Designing an antibody against a gammaproteobacterial HPt domain

How does an antibody hold a surface that is both acidic and greasy? Our target, an HPt domain-containing protein from Gammaproteobacteria, presents a carboxylate-rich loop beside helices bearing hydrophobic side chains. Covering those side chains can pay, but burying a carboxylate without hydrogen-bond partners is costly.

The target: MLNLNNLKEITDGDPELLDQLIKTFIETTREDMQELKNAVKNRQSSLVAATAHRIKGGAAIVGATQLYSMAGDMERLGINELETNYDSLLLDMQNNFTAIENLYTGFWWCI

The starting antibody Fv: VH: QVQLQQSGADLVRPGASVKLSCTASGFDITDLAMHWVKQRPEQGLEWIGRIFPDDGDTKYAPKFQDKATLTADTSSNTAYLQLSSLTSEDTAVYYCGRGLRASSWGQGTTLTVSS VL: DIVMTQSQKLMSTSVGDRVSITCKASQIVTFILAWYQQKPGQSPKPLIYLASVRNTGVPDRFTGSGSGTDFTLTINNVQSDDLADYFCLQHLELPYTFGAGTKLELK

Computed backbone of the complex, before any changes:
Amino acid sequence: MLNLNNLKEITDGDPELLDQLIKTFIETTREDMQELKNAVKNRQSSLVAATAHRIKGGAAIVGATQLYSMAGDMERLGINELETNYDSLLLDMQNNFTAIENLYTGFWWCI
Amino acid sequence: QVQLQQSGADLVRPGASVKLSCTASGFDITDLAMHWVKQRPEQGLEWIGRIFPDDGDTKYAPKFQDKATLTADTSSNTAYLQLSSLTSEDTAVYYCGRGLRASSWGQGTTLTVSS
Amino acid sequence: DIVMTQSQKLMSTSVGDRVSITCKASQIVTFILAWYQQKPGQSPKPLIYLASVRNTGVPDRFTGSGSGTDFTLTINNVQSDDLADYFCLQHLELPYTFGAGTKLELK
């Protein structure tokens, strides 16, 4: 889940800025997840590592602890070219991100 | 209308202290963080620190930790920047802002430190 | 401290041009980057936050792009009212730091 204390500092306690920060995180991470999927499909290990690093950074900002850990693991797999492990970790990351998207798309973004 | 009104220009001697004010109207300063920024022509913009006026929590840039003190008086809706042991390096324009997105910045206070 | 570098100190342009102002962070700041406009004798005005989101009242001809370390503010169809100094700010990690600024002036 997201870590609201980290977000208070970055957002100055402004709920409108918090909402926009979460939306921006979702949008940029959705794009990065698609790029990661393509990099995994094409076995582009350096792109896997770079894209995972960006996802890790976004997850850190919002305190998405599980996605942060998985993105760190994917980054290491990419650096070490451990290609046989990409597909299972990608699936786990996709499932975690979908849960994050569903939590915020259906409820908070409408409010 | 959200506005921040800062105290007027000040001329002070080295070694003195000064307290600059920033009074909010159109919003309650306890709603979000208030930030202070220093601007010198050749040094650009420098973030001094921020205060959450609801609980008084402060954070400072390290170079201002022993120079600046941020306070707030919620009853007067006013944030303060106190600068101590003034030197010529403290000559600058000082801005307050409502959050870093800062839809409202104060007009700035010119501080001149001169012997 | 994260150093924000605006390598273009001064840019000359003409009304109607497209201008790109760059900002590079010494460390990854993800998308936690803002752009400010400052005209002579005025306080800074916010333009862009979260790298790409326009602040209220900012015309569509201002666009922000980039993430990580490399950021760009693009002004399409430059107007005379856009002649100002432009600063980037990172506010991901304390202390928050500004770029040195880029002055946009008429040829």

HC and LC mark the binder's heavy and light chains, each numbered sequentially; unprefixed residues belong to the target. Every structure and binding outcome here is computed, not measured.

We begin with HC F52N, HC L100P, LC I32T and LC L92I. Originally, HC F52 lies against K8 and D12, the HC L100 backbone hydrogen-bonds to D12, LC I32 touches I10 and I61, and LC L92 touches I61. Predicted affinity is far lower than the starting design's. No reliable pose emerges, though proline, lacking an amide hydrogen, may deprive D12 of a partner.

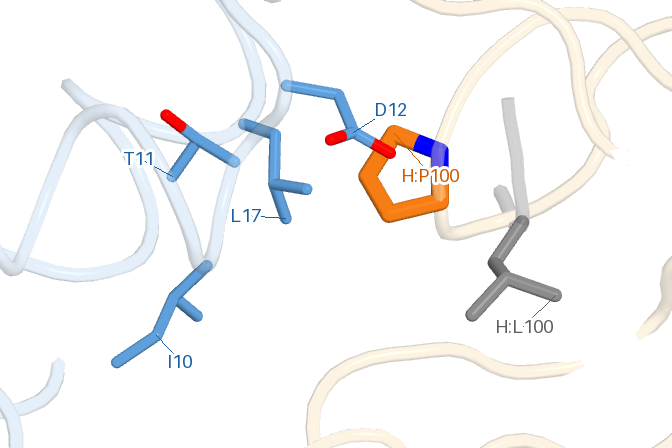
HC L100P near I10, D12 and L17, with the old side chain gray, the new orange and target residues blue. Throughout, dashed lines are the polar contacts of just the one model drawn; a bond that most other predictions lack is treated as absent in the text.

Round two combines LC F31W, L50F, L92W and Y96F. The old residues respectively contact T24, F25 and I61; L17, Q20 and L21; I61; and, by hydrogen bond, E9. The modelled variant engages the target about as strongly as the running best. The tryptophans reach additional hydrophobic residues, but LC F50 loses L17 and the E9 hydrogen bond disappears, so gains and losses may cancel.

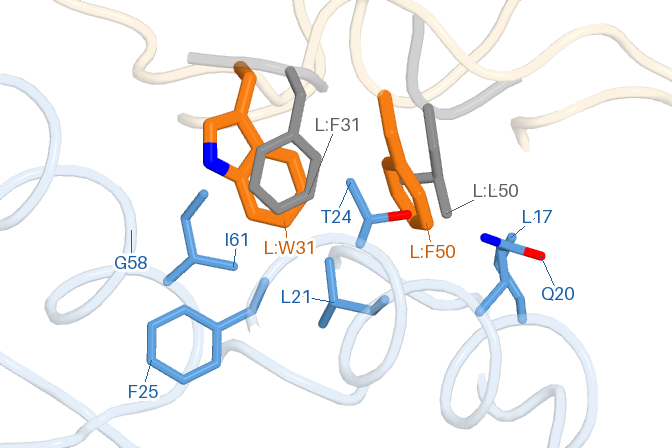
LC F31W and L50F beside L21, T24, F25 and I61.

Next come HC L32R, HC H35N and LC L50S, replacing a contact with D14, a hydrogen bond to D12, and packing along L17, Q20 and L21. This form is predicted to perform far worse than the running best. Without a dependable pose, we cannot apportion the loss.

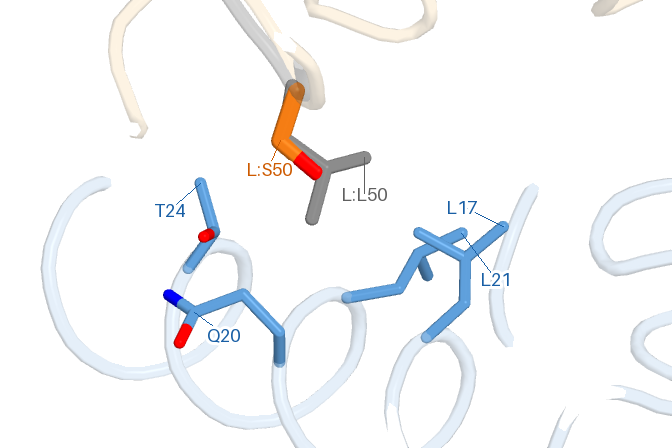
LC L50S near L17, Q20 and L21.

LC Y49F removes the hydroxyl from a framework residue resting on L17 and Q20. The binder is expected to grip about as tightly as the running best. Phenylalanine keeps both contacts, suggesting the hydroxyl is dispensable. The starting design stays.

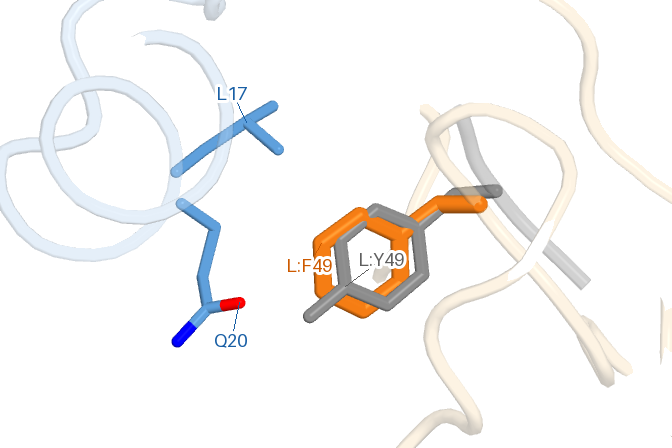
LC Y49F beside L17 and Q20.

Round five brings HC R101S, LC F31L and LC I32F. The arginine forms salt bridges with D14 and E16 and touches L17, while the LC pair covers I10, T24, F25 and I61. The modelled grip is far looser. The salt bridges vanish, LC L31 only grazes T24, and although LC F32 adds L21, neighbors lose H53, G57 and I61. Perhaps the reshaped CDR-L1 fits poorly.

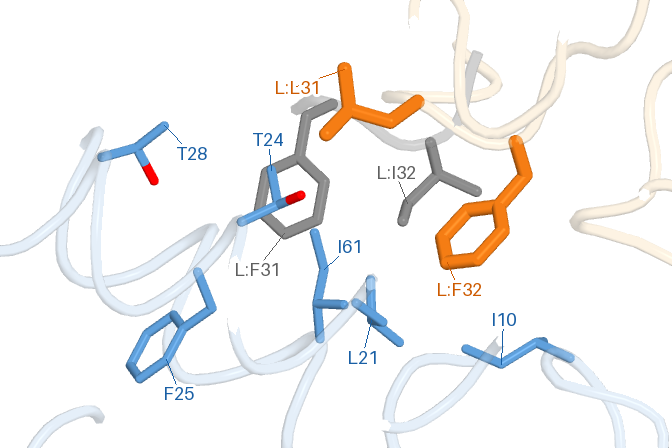
LC I32F and F31L near I10, L21, T24 and I61.

Now consider HC D31G with LC I28E, F31Y and Y49F. HC D31 skims G13, LC I28 leans on H53, and the aromatics cover T24, F25, I61, L17 and Q20. Predicted affinity is higher, so all four substitutions carry forward. LC E28 hydrogen-bonds to H53, LC Y31 retains T24 and I61, and LC F49 makes no persistent contact. The new bond may help, as may removing an aspartate near the acidic loop.

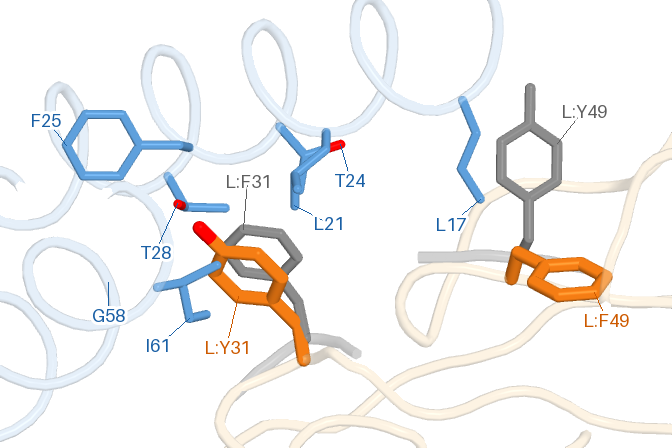
LC F31Y and Y49F with L17, T24, F25 and I61.

Round seven makes HC L32T, LC H91Y and LC Y96P. Beforehand, the leucine touches D14, the histidine hydrogen-bonds to the I10 backbone, and the tyrosine now only brushes E9. The modelled variant engages more strongly and becomes the running best. HC T32 grazes D12, LC Y91 packs against I10, and LC P96 makes no lasting contact. LC Y31 gains T28 and LC L94 gains E9, so improved packing may outweigh lost hydrogen bonds, including that to H53.

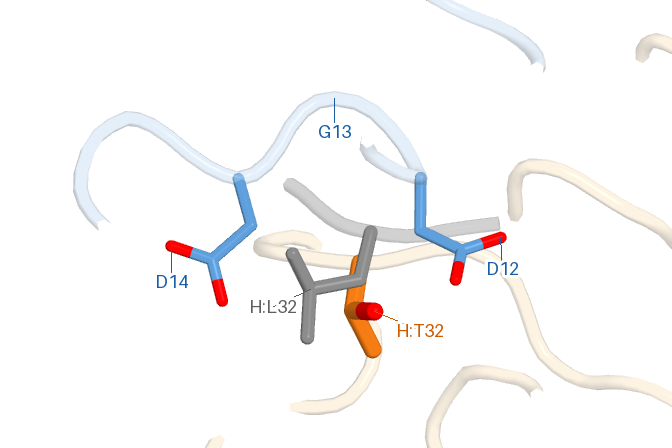
HC L32T beside D12, G13 and D14.

We turn to HC F52L, HC G99Y and LC L50V. The phenylalanine covers K8 and D12, the glycine skims D12, and the leucine meets Q20, L21 and T24. Predicted performance falls far below the running best. No pose is trustworthy, so the contacts offer no explanation.

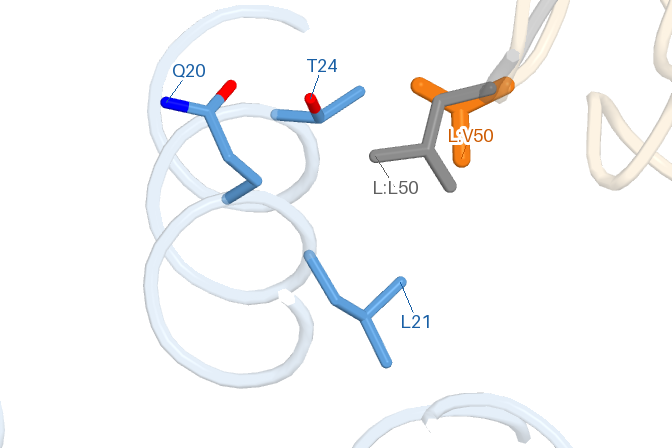
LC L50V near Q20, L21 and T24, laid onto the earlier design's pose.

HC F52G, on its own, removes the ring lying over K8 and D12. The binder is expected to grip far more loosely. Again no reliable pose forms, but now one substitution is responsible. The broad ring probably supplies essential packing, which could also explain the losses with asparagine and leucine there.

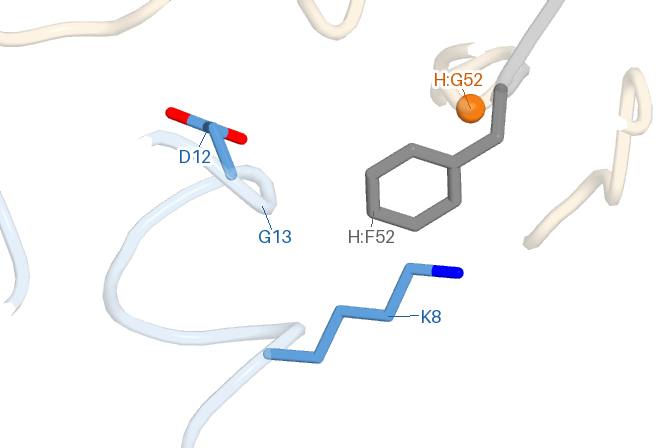
HC F52G near K8, D12 and G13, laid onto the earlier design's pose.

Round ten tries HC H35Y, HC G99H and LC I32M. The histidine hydrogen-bonds to D12, the glycine grazes it, and the isoleucine spans I10 and I61. The modelled grip is much weaker. HC H99 hydrogen-bonds to D14 and LC M32 trades I10 for L21, but D12 loses its bonds to HC positions 35 and 100. Stranding that carboxylate is plausibly expensive.

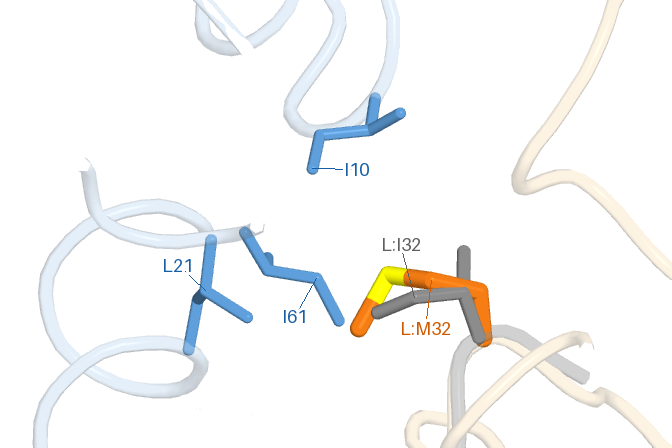
LC I32M among I10, L21 and I61.

Next are HC G31N, HC F52L, LC T30D and LC I32V. The old residues respectively skim D12 and G13, cover K8 and D12, touch G57 and I61, and span I10 and I61. Predicted affinity is far below the running best's, with no credible pose. Losing the HC F52 ring may suffice, leaving the others unjudged.

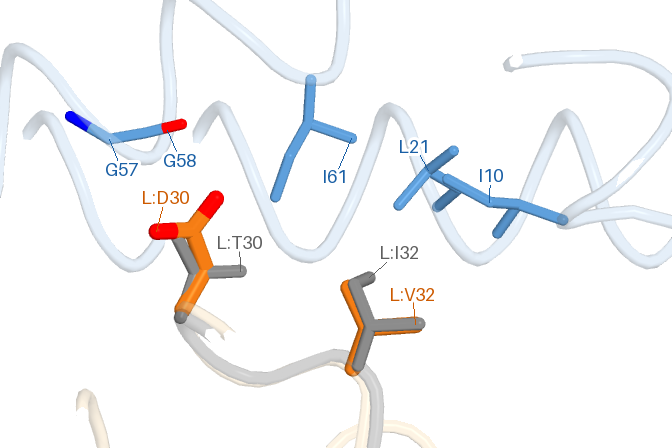
LC I32V and T30D near I10, G57 and I61, laid onto the earlier design's pose.

HC G99L enlarges the CDR-H3 glycine that grazes D12. The modelled variant engages more strongly and becomes the running best. The backbone hydrogen bond to D12 passes from HC L100 to HC L99, while HC L100 settles against L17. Leucine may act by reshaping the loop; the tyrosine and histidine tried here came with other substitutions, so they make poor comparisons.

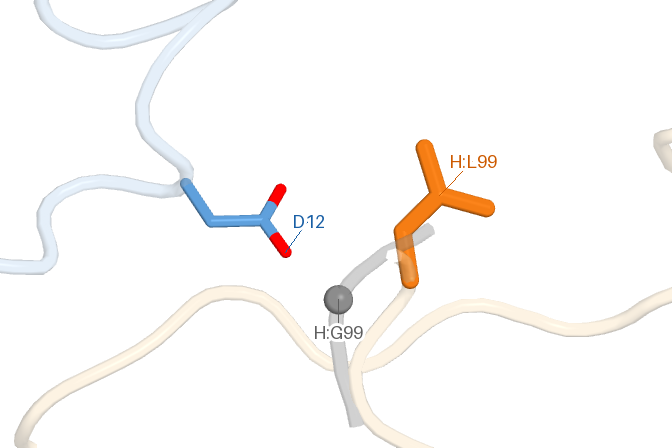
HC G99L beside D12.

Round thirteen combines HC F52L, HC L99A, LC Y31F and LC L50I. At stake are the packing on K8 and D12, the backbone bond to D12, and contacts with T24, T28, Q20 and L21. This form is predicted to perform far worse. No convincing pose appears, as in every variant lacking HC F52.

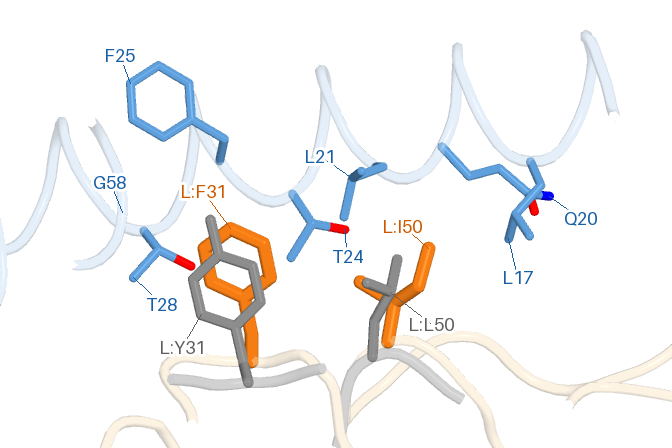
LC Y31F and L50I near Q20, L21, T24 and T28.

Then come HC G31Y, HC H35D and LC Y31R. The glycine skims D12 through D14, the histidine hydrogen-bonds to D12, and the tyrosine covers T24 and T28. The binder is expected to grip far more loosely than the running best. HC Y31 only brushes G13, and LC R31 keeps only T28. HC D35 puts negative charge beside D12, which loses its bond to HC L99. Repulsion likely contributes, despite a new salt bridge between HC R50 and D12.

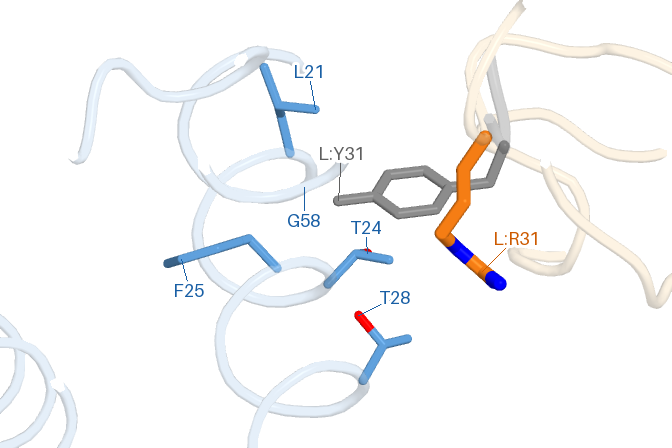
LC Y31R near T24, F25 and T28.

HC R101S, now alone, replaces the arginine that bridges D14 and E16 and touches L17. The modelled grip is about as tight, and the running best stays. Serine makes no sustained contact, so those salt bridges apparently add little net benefit, perhaps because water competes for the charges. Round five's loss may therefore lie with its LC substitutions, although the background differs.

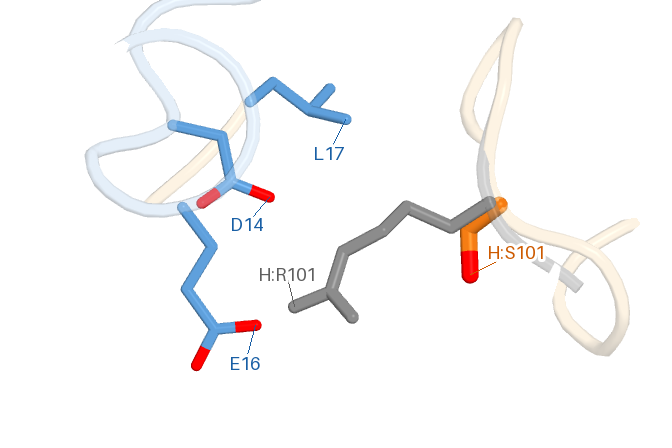
HC R101S near D14, E16 and L17.

The overall best comes from round twelve and is predicted to bind far better than the start. It carries HC D31G, L32T and G99L with LC I28E, F31Y, Y49F, H91Y and Y96P.

Its sequence: VH: QVQLQQSGADLVRPGASVKLSCTASGFDITGTAMHWVKQRPEQGLEWIGRIFPDDGDTKYAPKFQDKATLTADTSSNTAYLQLSSLTSEDTAVYYCGRLLRASSWGQGTTLTVSS VL: DIVMTQSQKLMSTSVGDRVSITCKASQEVTYILAWYQQKPGQSPKPLIFLASVRNTGVPDRFTGSGSGTDFTLTINNVQSDDLADYFCLQYLELPPTFGAGTKLELK

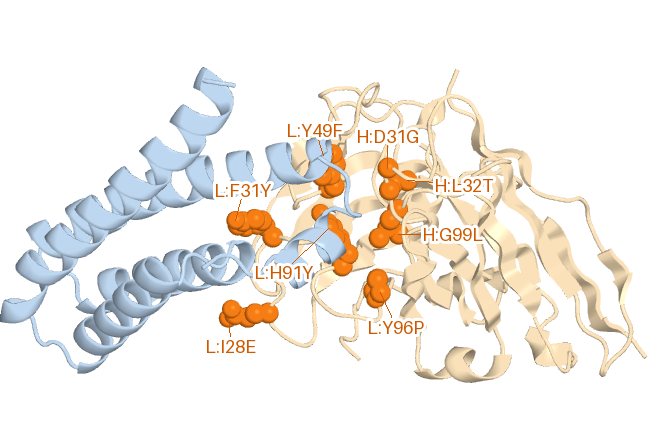
The final complex, with the target pale blue, the binder pale orange and side chains that differ from the start as orange spheres.

So what does this target want? The predictions favor surrounding D12 with hydrogen bonds from HC H35 and the backbones of HC A33 and L99, while HC R50 pairs with E9. The clearest single-position evidence supports keeping phenylalanine at HC 52 and choosing leucine over glycine at HC 99.

On the helices, they favor hydrophobic and aromatic cover: LC I32 and Y91 on I10, LC L50 on L21, and LC Y31 on T24 and T28, with LC E28 hydrogen-bonding to H53. These preferences rest on combined substitutions and are less certain. The HC R101 salt bridges and the LC 49 hydroxyl look optional. The predictions argue against shrinking HC F52 and, more tentatively, against stripping D12 of its partners or placing another acid beside it.